Researcher: The binder covers a surface of strands and loops on CheD, a probable chemoreceptor glutamine deamidase from Borreliella burgdorferi.

The target sequence is MLNHFNFKLKRDVTIIVPGEAFVSNKRVISTILGSCVAVVLCDESNNLIGMNHYVLVKSDLDISPDQRGRYGIYAIPMLINAMLENGASKSNLKAKLFGGTNFMAKGSVKVGLENSEFAVNTLNKYRIPILAKDFDQSKSRKIFAFPENFKVIVEYPDGTKVF

The starting 80-residue minibinder is MELTEEMKEVIELMLWFLEDFDEGQIEYMSYKGLLKNNDESYESFEEFLEDYIKEFAEVFNVELTEEEIKRVIEEVKKRI

Backbone model:
């Protein structure tokens, strides 16, 4: 996890990597995504955002508690709980979902699709509305989530989109 | 060592990540290192690059050898 001032945005930014999560009422949260998925949660009434970054839905091996954030079956409930612990109300939570790119030209396993479908299904089970999804990209994404308006800026190698 | 396609992808991702820092921040990192977490710092710019190159290789589901990582560090340093 890396904290810095982003001079282009003129904002303090927290950068998360695979397996990490962060909840903020002030800092922008950023990550870079390939086949991994970021779930971004917001409670606008409490001025809170949270973001995770998970790599796979589940592990076939026993995993230590400090690695759980890498796996969607743990990462999504853990992020919801982190939002609640920071003062969010469950009924206020909204989601935006990013990543899940399918680079699998070389294999039969579609990791990005499995990760993205899991995120959608899990948030639906929690009855958390999904306001936006960005899964249909062939390349990496750099995302910036803003707490004050639930804006997510997505940078691609060849353009930018706001969600 | 010659750059594989996987190494080139990691190099491009690392350079793209570093674009969020201005030249003054990059010079400072090259000289002083960066905080690893809020309370820790890297001992060198190379240690910082190695950590993030490993994370970005994971973003692509790529495994790099220690020799490949060193070669990627060299290439990133040349281009910044």
């Amino acid at each position: 996890m890396l904290n810095h001032f982003n001079f282009k945005l003129k904002r303090d930014v927290t950068i998360i990597v695979p397996g990490e999560a962060f909840v903020s009422n002030k800092r922008v949260i950023s990550t870079i995504l390939g086949s991994c998925v970021a779930v971004v949660l917001c409670d606008e009434s409490n001025n809170l955002i949270g973001m995770n970054h998970y790599v796979l839905v589940k592990s076939d091996l026993d995993i230590s508690p400090d690695q759980r954030g890498r796996y969607g079956i743990y990462a999504i409930p853990m992020l919801i709980n982190a939002m609640l612990e920071n003062g969010a109300s469950k009924s206020n939570l909204k989601a935006k979902l990013f990543g899940g790119t399918n680079f699998m030209a070389k294999g039969s396993v579609k990791v990005g699709l499995e990760n993205s479908e899991f995120a959608v299904n899990t948030l639906n089970k929690y009855r958390i509305p999904i306001l936006a999804k960005d899964f249909d990209q062939s390349k990496s994404r750099k995302i910036f989530a803003f707490p004050e308006n639930f804006k997510v800026i997505v940078e691609y190698p060849d353009g930018t989109k706001v969600f | 060592m010659e750059l594989t396609e996987e190494m080139k992808e990691v190099i491009e991702l690392m350079l793209w990540f570093l674009e969020d820092f201005d030249e003054g921040q990059i010079e400072y990192m090259s000289y002083k290192g960066l905080l690893k977490n809020n309370d820790e710092s890297y001992e060198s710019f190379e240690e910082f690059l190695e950590d993030y190159i490993k994370e970005f290789a994971e973003v692509f589901n790529v495994e790099l050898t220690e020799e490949e990582i060193k070669r990627v560090i060299e290439e990133v340093k040349k281009r910044i």

Modeller: All structures and binding outcomes here are computed, not measured. Substituted residues are the binder's, and the partners they touch are the target's.

Researcher: The first step puts glutamine in place of Phe17, which packs against Ile15 and Ile32 from helix 1. Does binding improve?

Modeller: No, predicted binding is on a par, so the starting design remains the current lead. Glutamine reaches both isoleucines, suggesting that a ring is dispensable here.

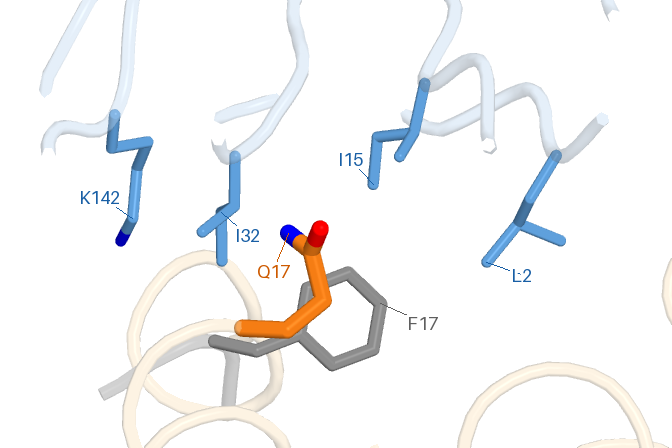
Glutamine in place of Phe17 near Ile15 and Ile32, with the old side chain gray, the new orange and target residues blue. Only one of the repeated predictions is pictured each time, with dashes for its possible hydrogen bonds; the discussion ignores those that don't recur across predictions.

Researcher: Does leucine in place of Glu58, Arg70's salt-bridge partner on helix 3, enhance affinity?

Modeller: Yes, predicted affinity is enhanced, making this the current lead. Leucine rests on Pro18, and covering that nonpolar ring probably outweighs an exposed charge pair.

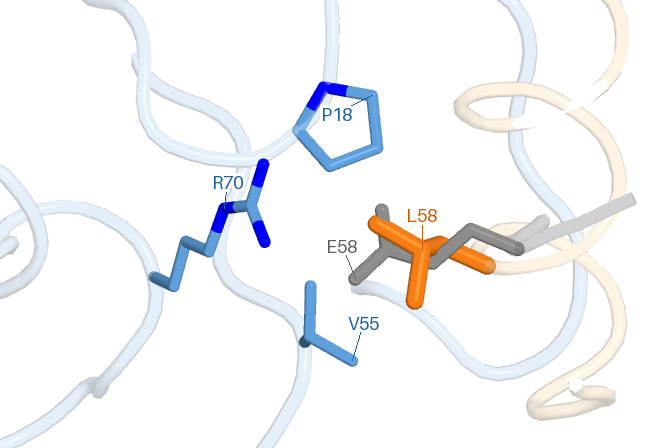
Leucine in place of Glu58, with Pro18 and Arg70.

Researcher: Take phenylalanine in place of Trp16, glutamate in place of Leu58, isoleucine in place of Val76 and valine in place of Ile80. Trp16, on helix 1, lies against Ser140, Arg141, Lys142, Glu155 and Tyr156; Leu58 touches Pro18; the others lack steady contacts. Does binding drop?

Modeller: Yes, it drops in the model. Phenylalanine reaches Pro157 but leaves Ser140 and Glu155, while glutamate trades Pro18 for Arg70. Either could contribute.

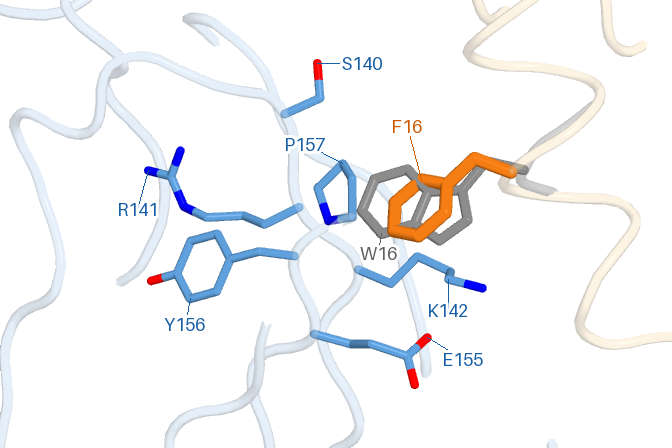
Phenylalanine in place of Trp16, with Ser140, Lys142, Glu155 and Pro157.

Researcher: What about alanine in place of Gly24, glutamate in place of Leu58, threonine in place of Val59 and leucine in place of Phe60? Gly24 has no steady partner; the others touch Pro18, Leu33 and Phe103, respectively.

Modeller: Very unfavourable: predicted binding suffers badly, with no reliable placement. Weakened nonpolar packing along helix 3 is one possible cause.

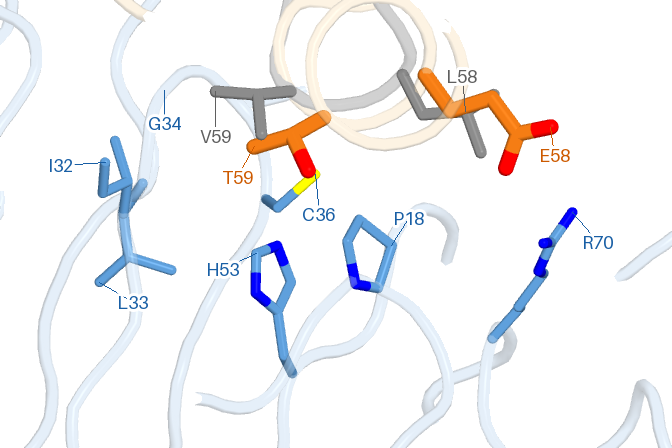
Threonine in place of Val59 and glutamate in place of Leu58, overlaid on the earlier pose near Pro18 and Leu33.

Researcher: Consider tryptophan in place of Glu9, glutamate in place of Asp22, arginine in place of Asn37 and phenylalanine in place of Leu58. Glu9 has no steady partner; the rest touch Phe7, Met1 and Pro18, respectively. Help or harm?

Modeller: They hurt predicted binding severely. Tryptophan finds Phe103 and phenylalanine adds Val55, but the binder's Leu13 leaves Ile32. The added bulk may shift the fit.

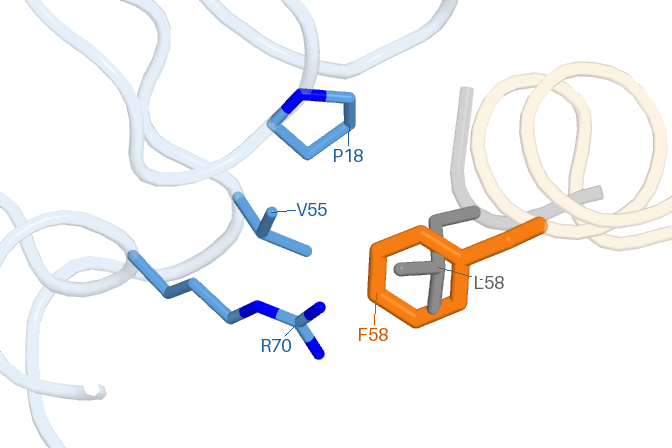
Phenylalanine in place of Leu58, with Pro18 and Val55.

Researcher: Is binding stronger with glutamine in place of Glu6, glutamate in place of Asp20, tyrosine in place of Phe21 and serine in place of Asp22? Glu6 lacks steady contacts, Asp20 salt-bridges Lys142, Phe21 touches Leu2 and His4, and Asp22 meets Phe7.

Modeller: No, it is predicted to be far weaker, and its position is uncertain. The end of helix 1 and the adjoining loop may need precise shapes.

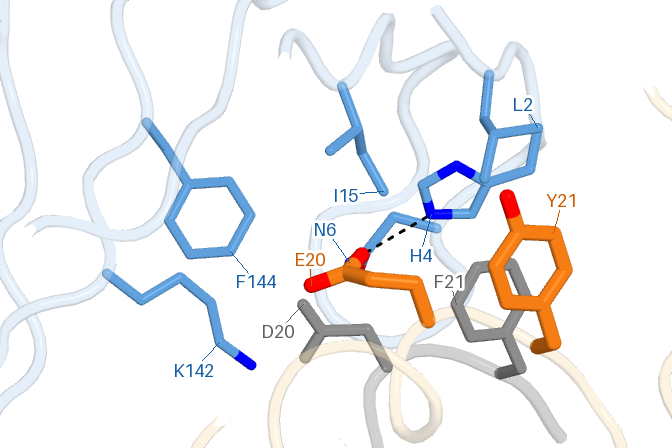
Glutamate in place of Asp20 and tyrosine in place of Phe21, near His4 and Lys142.

Researcher: Does valine in place of Trp16, the ring beside Lys142, improve binding?

Modeller: No, computed binding declines sharply. The backbone hydrogen bond to Lys142 survives, but packing shrinks to that lysine. Valine seems too small for this patch.

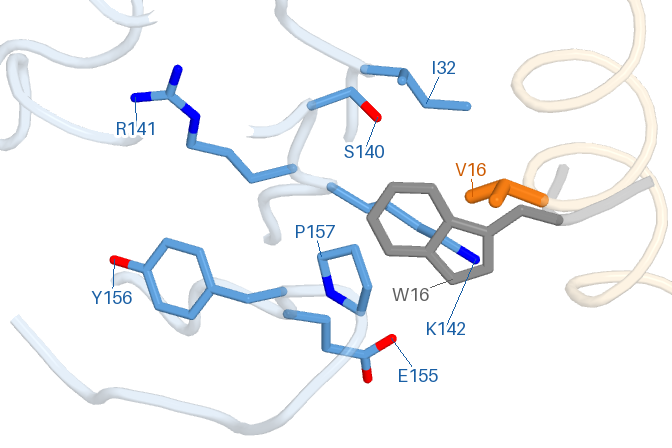
Valine in place of Trp16, with Arg141, Lys142 and Tyr156.

Researcher: Asp20 pairs with Lys142 but sits near the like-charged Glu155. Does tyrosine in place of Asp20 enhance affinity?

Modeller: No, predicted affinity is diminished. Tyrosine packs widely, including on Ile15, Ile32 and Phe144, and hydrogen-bonds to Ser30, yet this apparently cannot replace the salt bridge.

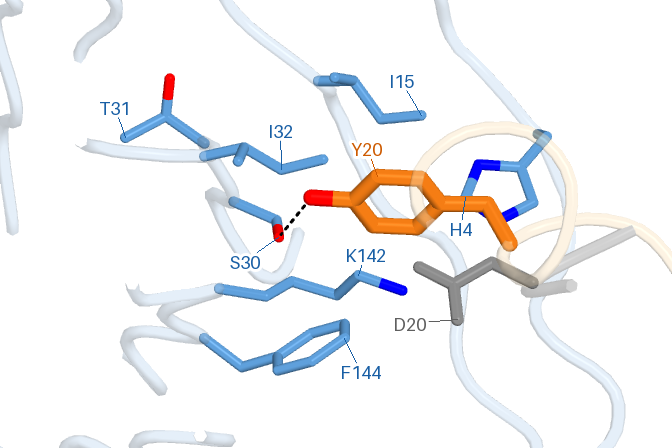
Tyrosine in place of Asp20, with Ser30, Lys142 and Phe144.

Researcher: Next come isoleucine in place of Asp22, serine in place of Gln25, arginine in place of Glu55 and alanine in place of Val59. Asp22 and Gln25 touch Phe7, with Gln25 also hydrogen-bonding to Phe5's backbone. Glu55 meets Val17 and Arg70, and Val59 packs on Leu33. Does binding fall?

Modeller: Yes, steeply, in the prediction. Of those contacts, only Val17 remains, and the losses probably add up.

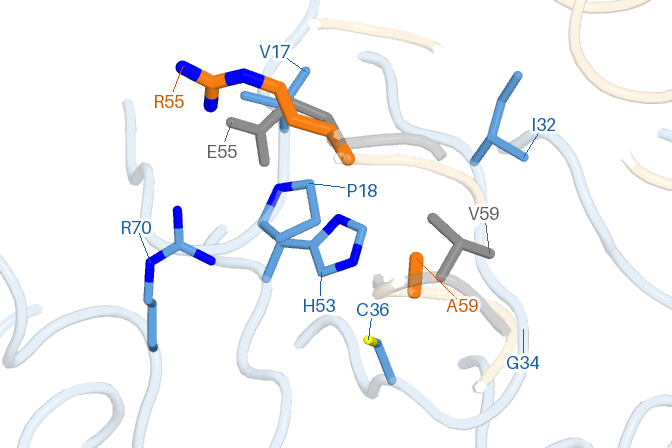
Alanine in place of Val59 and arginine in place of Glu55, near Val17 and Arg70.

Researcher: What is the effect of asparagine in place of Glu55, which packs on Val17 and salt-bridges Arg70?

Modeller: Favourable: predicted binding improves, and this becomes the current lead. Asparagine keeps Val17 and adds Pro18. A shorter, neutral side chain may suit that nonpolar patch.

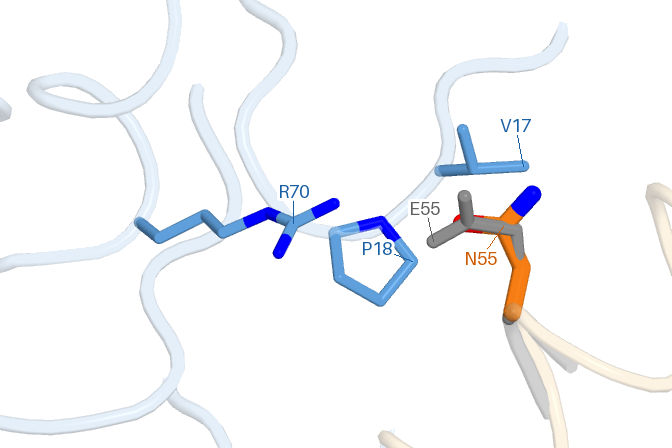
Asparagine in place of Glu55, with Val17, Pro18 and Arg70.

Researcher: Does isoleucine in place of Asp20, Lys142's partner, hurt or help?

Modeller: It hurts greatly in the model, leaving no dependable pose. As with tyrosine, the missing charge is a likely reason.

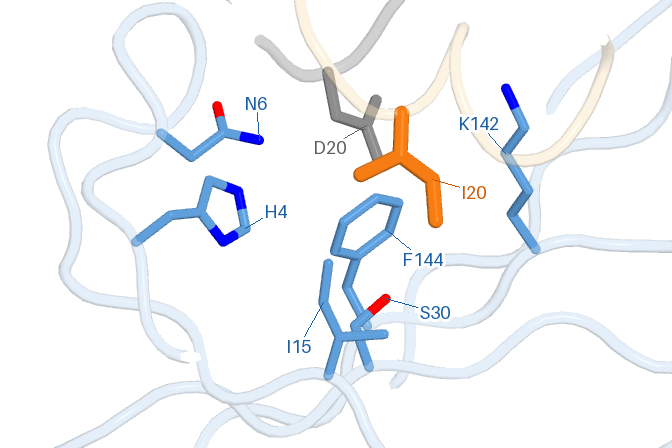
Isoleucine in place of Asp20, near Lys142 and Phe144.

Researcher: Take alanine in place of Asp22, isoleucine in place of Asn38, proline in place of Leu58 and alanine in place of Val59. The originals touch Phe7, Asn3 (faintly), Pro18 and Leu33, respectively. A stronger binder?

Modeller: No, a much weaker one is predicted, without a trustworthy placement. Proline could distort helix 3, though its share is unknown.

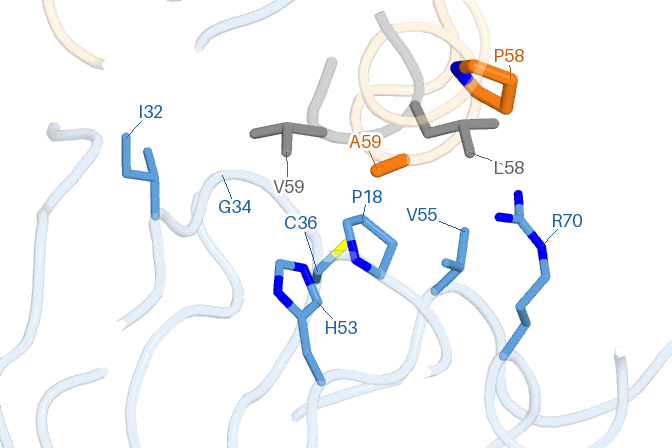
Alanine in place of Val59 and proline in place of Leu58, near Pro18 and Ile32.

Researcher: Now aspartate in place of Lys36, glycine in place of Asn37, arginine in place of Lys54 and serine in place of Val72. In the loop, Lys36 grazes Met1 and Leu2, and Asn37 touches Met1; the others lack steady contacts. Does binding improve?

Modeller: Yes, predicted binding improves, so all four enter the current lead. The new loop residues only brush Asn3, but the binder's Asn38 hydrogen-bonds to its backbone and the binder's Phe21 gains Ile15. The loop may settle better, though no single substitution can be credited.

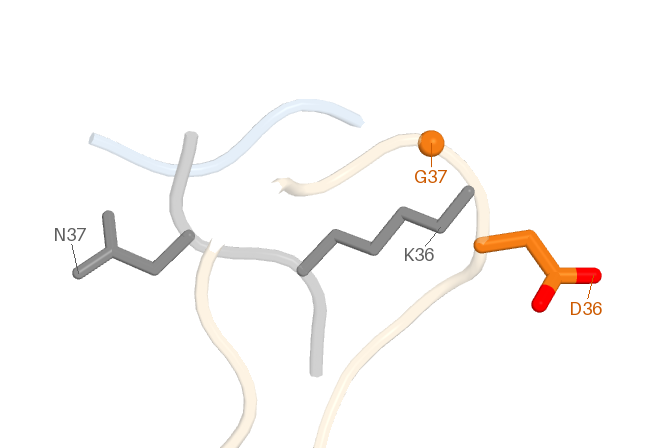
Glycine in place of Asn37 and aspartate in place of Lys36, with the old binder overlaid on the new pose and no target residue close enough to draw.

Researcher: Is affinity enhanced by tyrosine in place of Phe17, leucine in place of Phe21, phenylalanine in place of Leu35 and serine in place of Gly37? The phenylalanines cover Leu2, His4, Ile15 and Ile32, Leu35 touches His4, and Gly37 skims Asn3.

Modeller: No, computed affinity is greatly diminished, and no convincing pose emerges. Reshaping this cluster may spoil its fit.

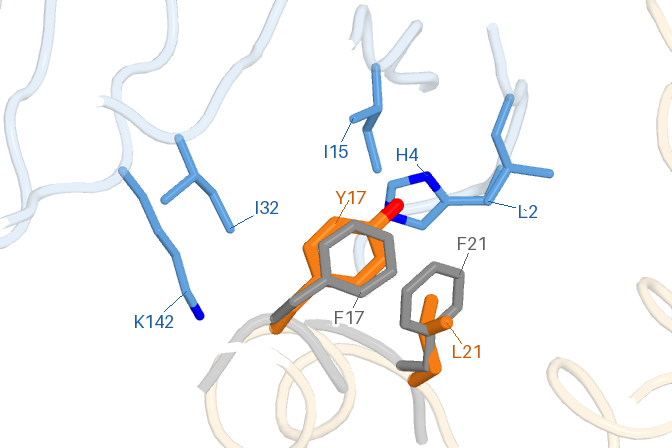
Tyrosine in place of Phe17 and leucine in place of Phe21, near Leu2, Ile15 and Ile32.

Researcher: Consider tyrosine in place of Trp16, isoleucine in place of Leu34, alanine in place of Asp36 and threonine in place of Tyr52. Trp16 fills the patch around Lys142, Leu34 and Asp36 graze Leu2 and Asn3, and Tyr52 covers Leu2 and Val17. Does binding drop?

Modeller: Yes, predicted binding plunges. Tyrosine hydrogen-bonds to Glu155's backbone but packs less widely, and threonine has no steady partner. Lost aromatic coverage is a plausible cause.

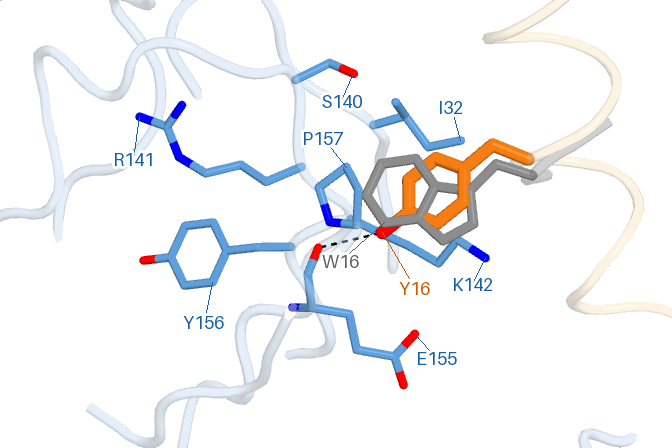
Tyrosine in place of Trp16, with Arg141, Lys142 and Glu155.

Researcher: What does phenylalanine in place of Tyr52 do, on helix 3 against Leu2 and Val17?

Modeller: It is unfavourable: modelled binding suffers. Both contacts persist, although the binder's Phe21 loses Ile15. The contacts don't explain why the hydroxyl matters.

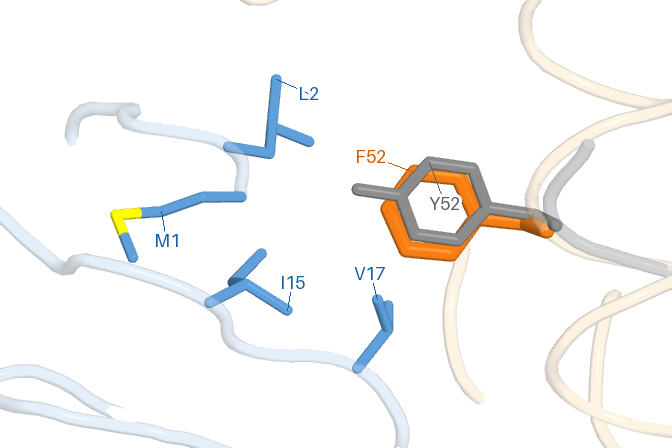
Phenylalanine in place of Tyr52, with Leu2 and Val17.

Researcher: Which design is best overall, and what does this target want?

Modeller: The current lead, predicted to bind far better than the start, carries Asp36, Gly37, Arg54, Asn55, Leu58 and Ser72.

Its sequence is MELTEEMKEVIELMLWFLEDFDEGQIEYMSYKGLLDGNDESYESFEEFLEDYIRNFALVFNVELTEEEIKRSIEEVKKRI

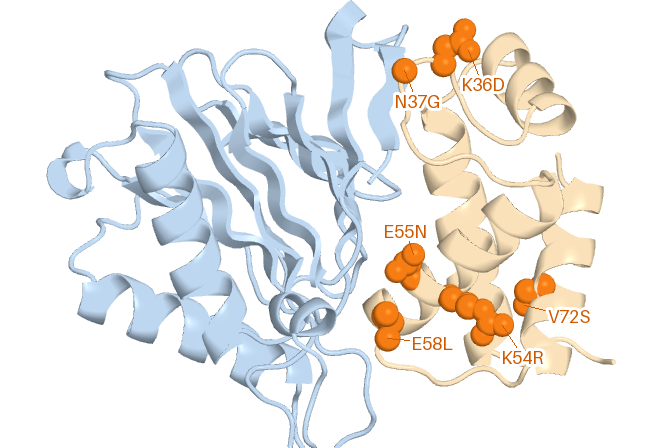
The final complex, with the target pale blue, the binder pale orange and substituted side chains as orange spheres.

Modeller: The predictions favor the binder's Trp16 spread over the strands around the target's Lys142, with Asp20 supplying the opposite charge. On helix 3, they favor Tyr52 against Leu2 and Val17, and neutral Asn55 and nonpolar Leu58 against Pro18, in preference to salt bridges with Arg70. The binder's Phe21, Val59 and Phe60 add nonpolar packing, although they change only within groups, while position 17 tolerates glutamine. Avoid shrinking Trp16, neutralising Asp20 or removing Tyr52's hydroxyl, and don't assume that extra contacts mean better predicted binding.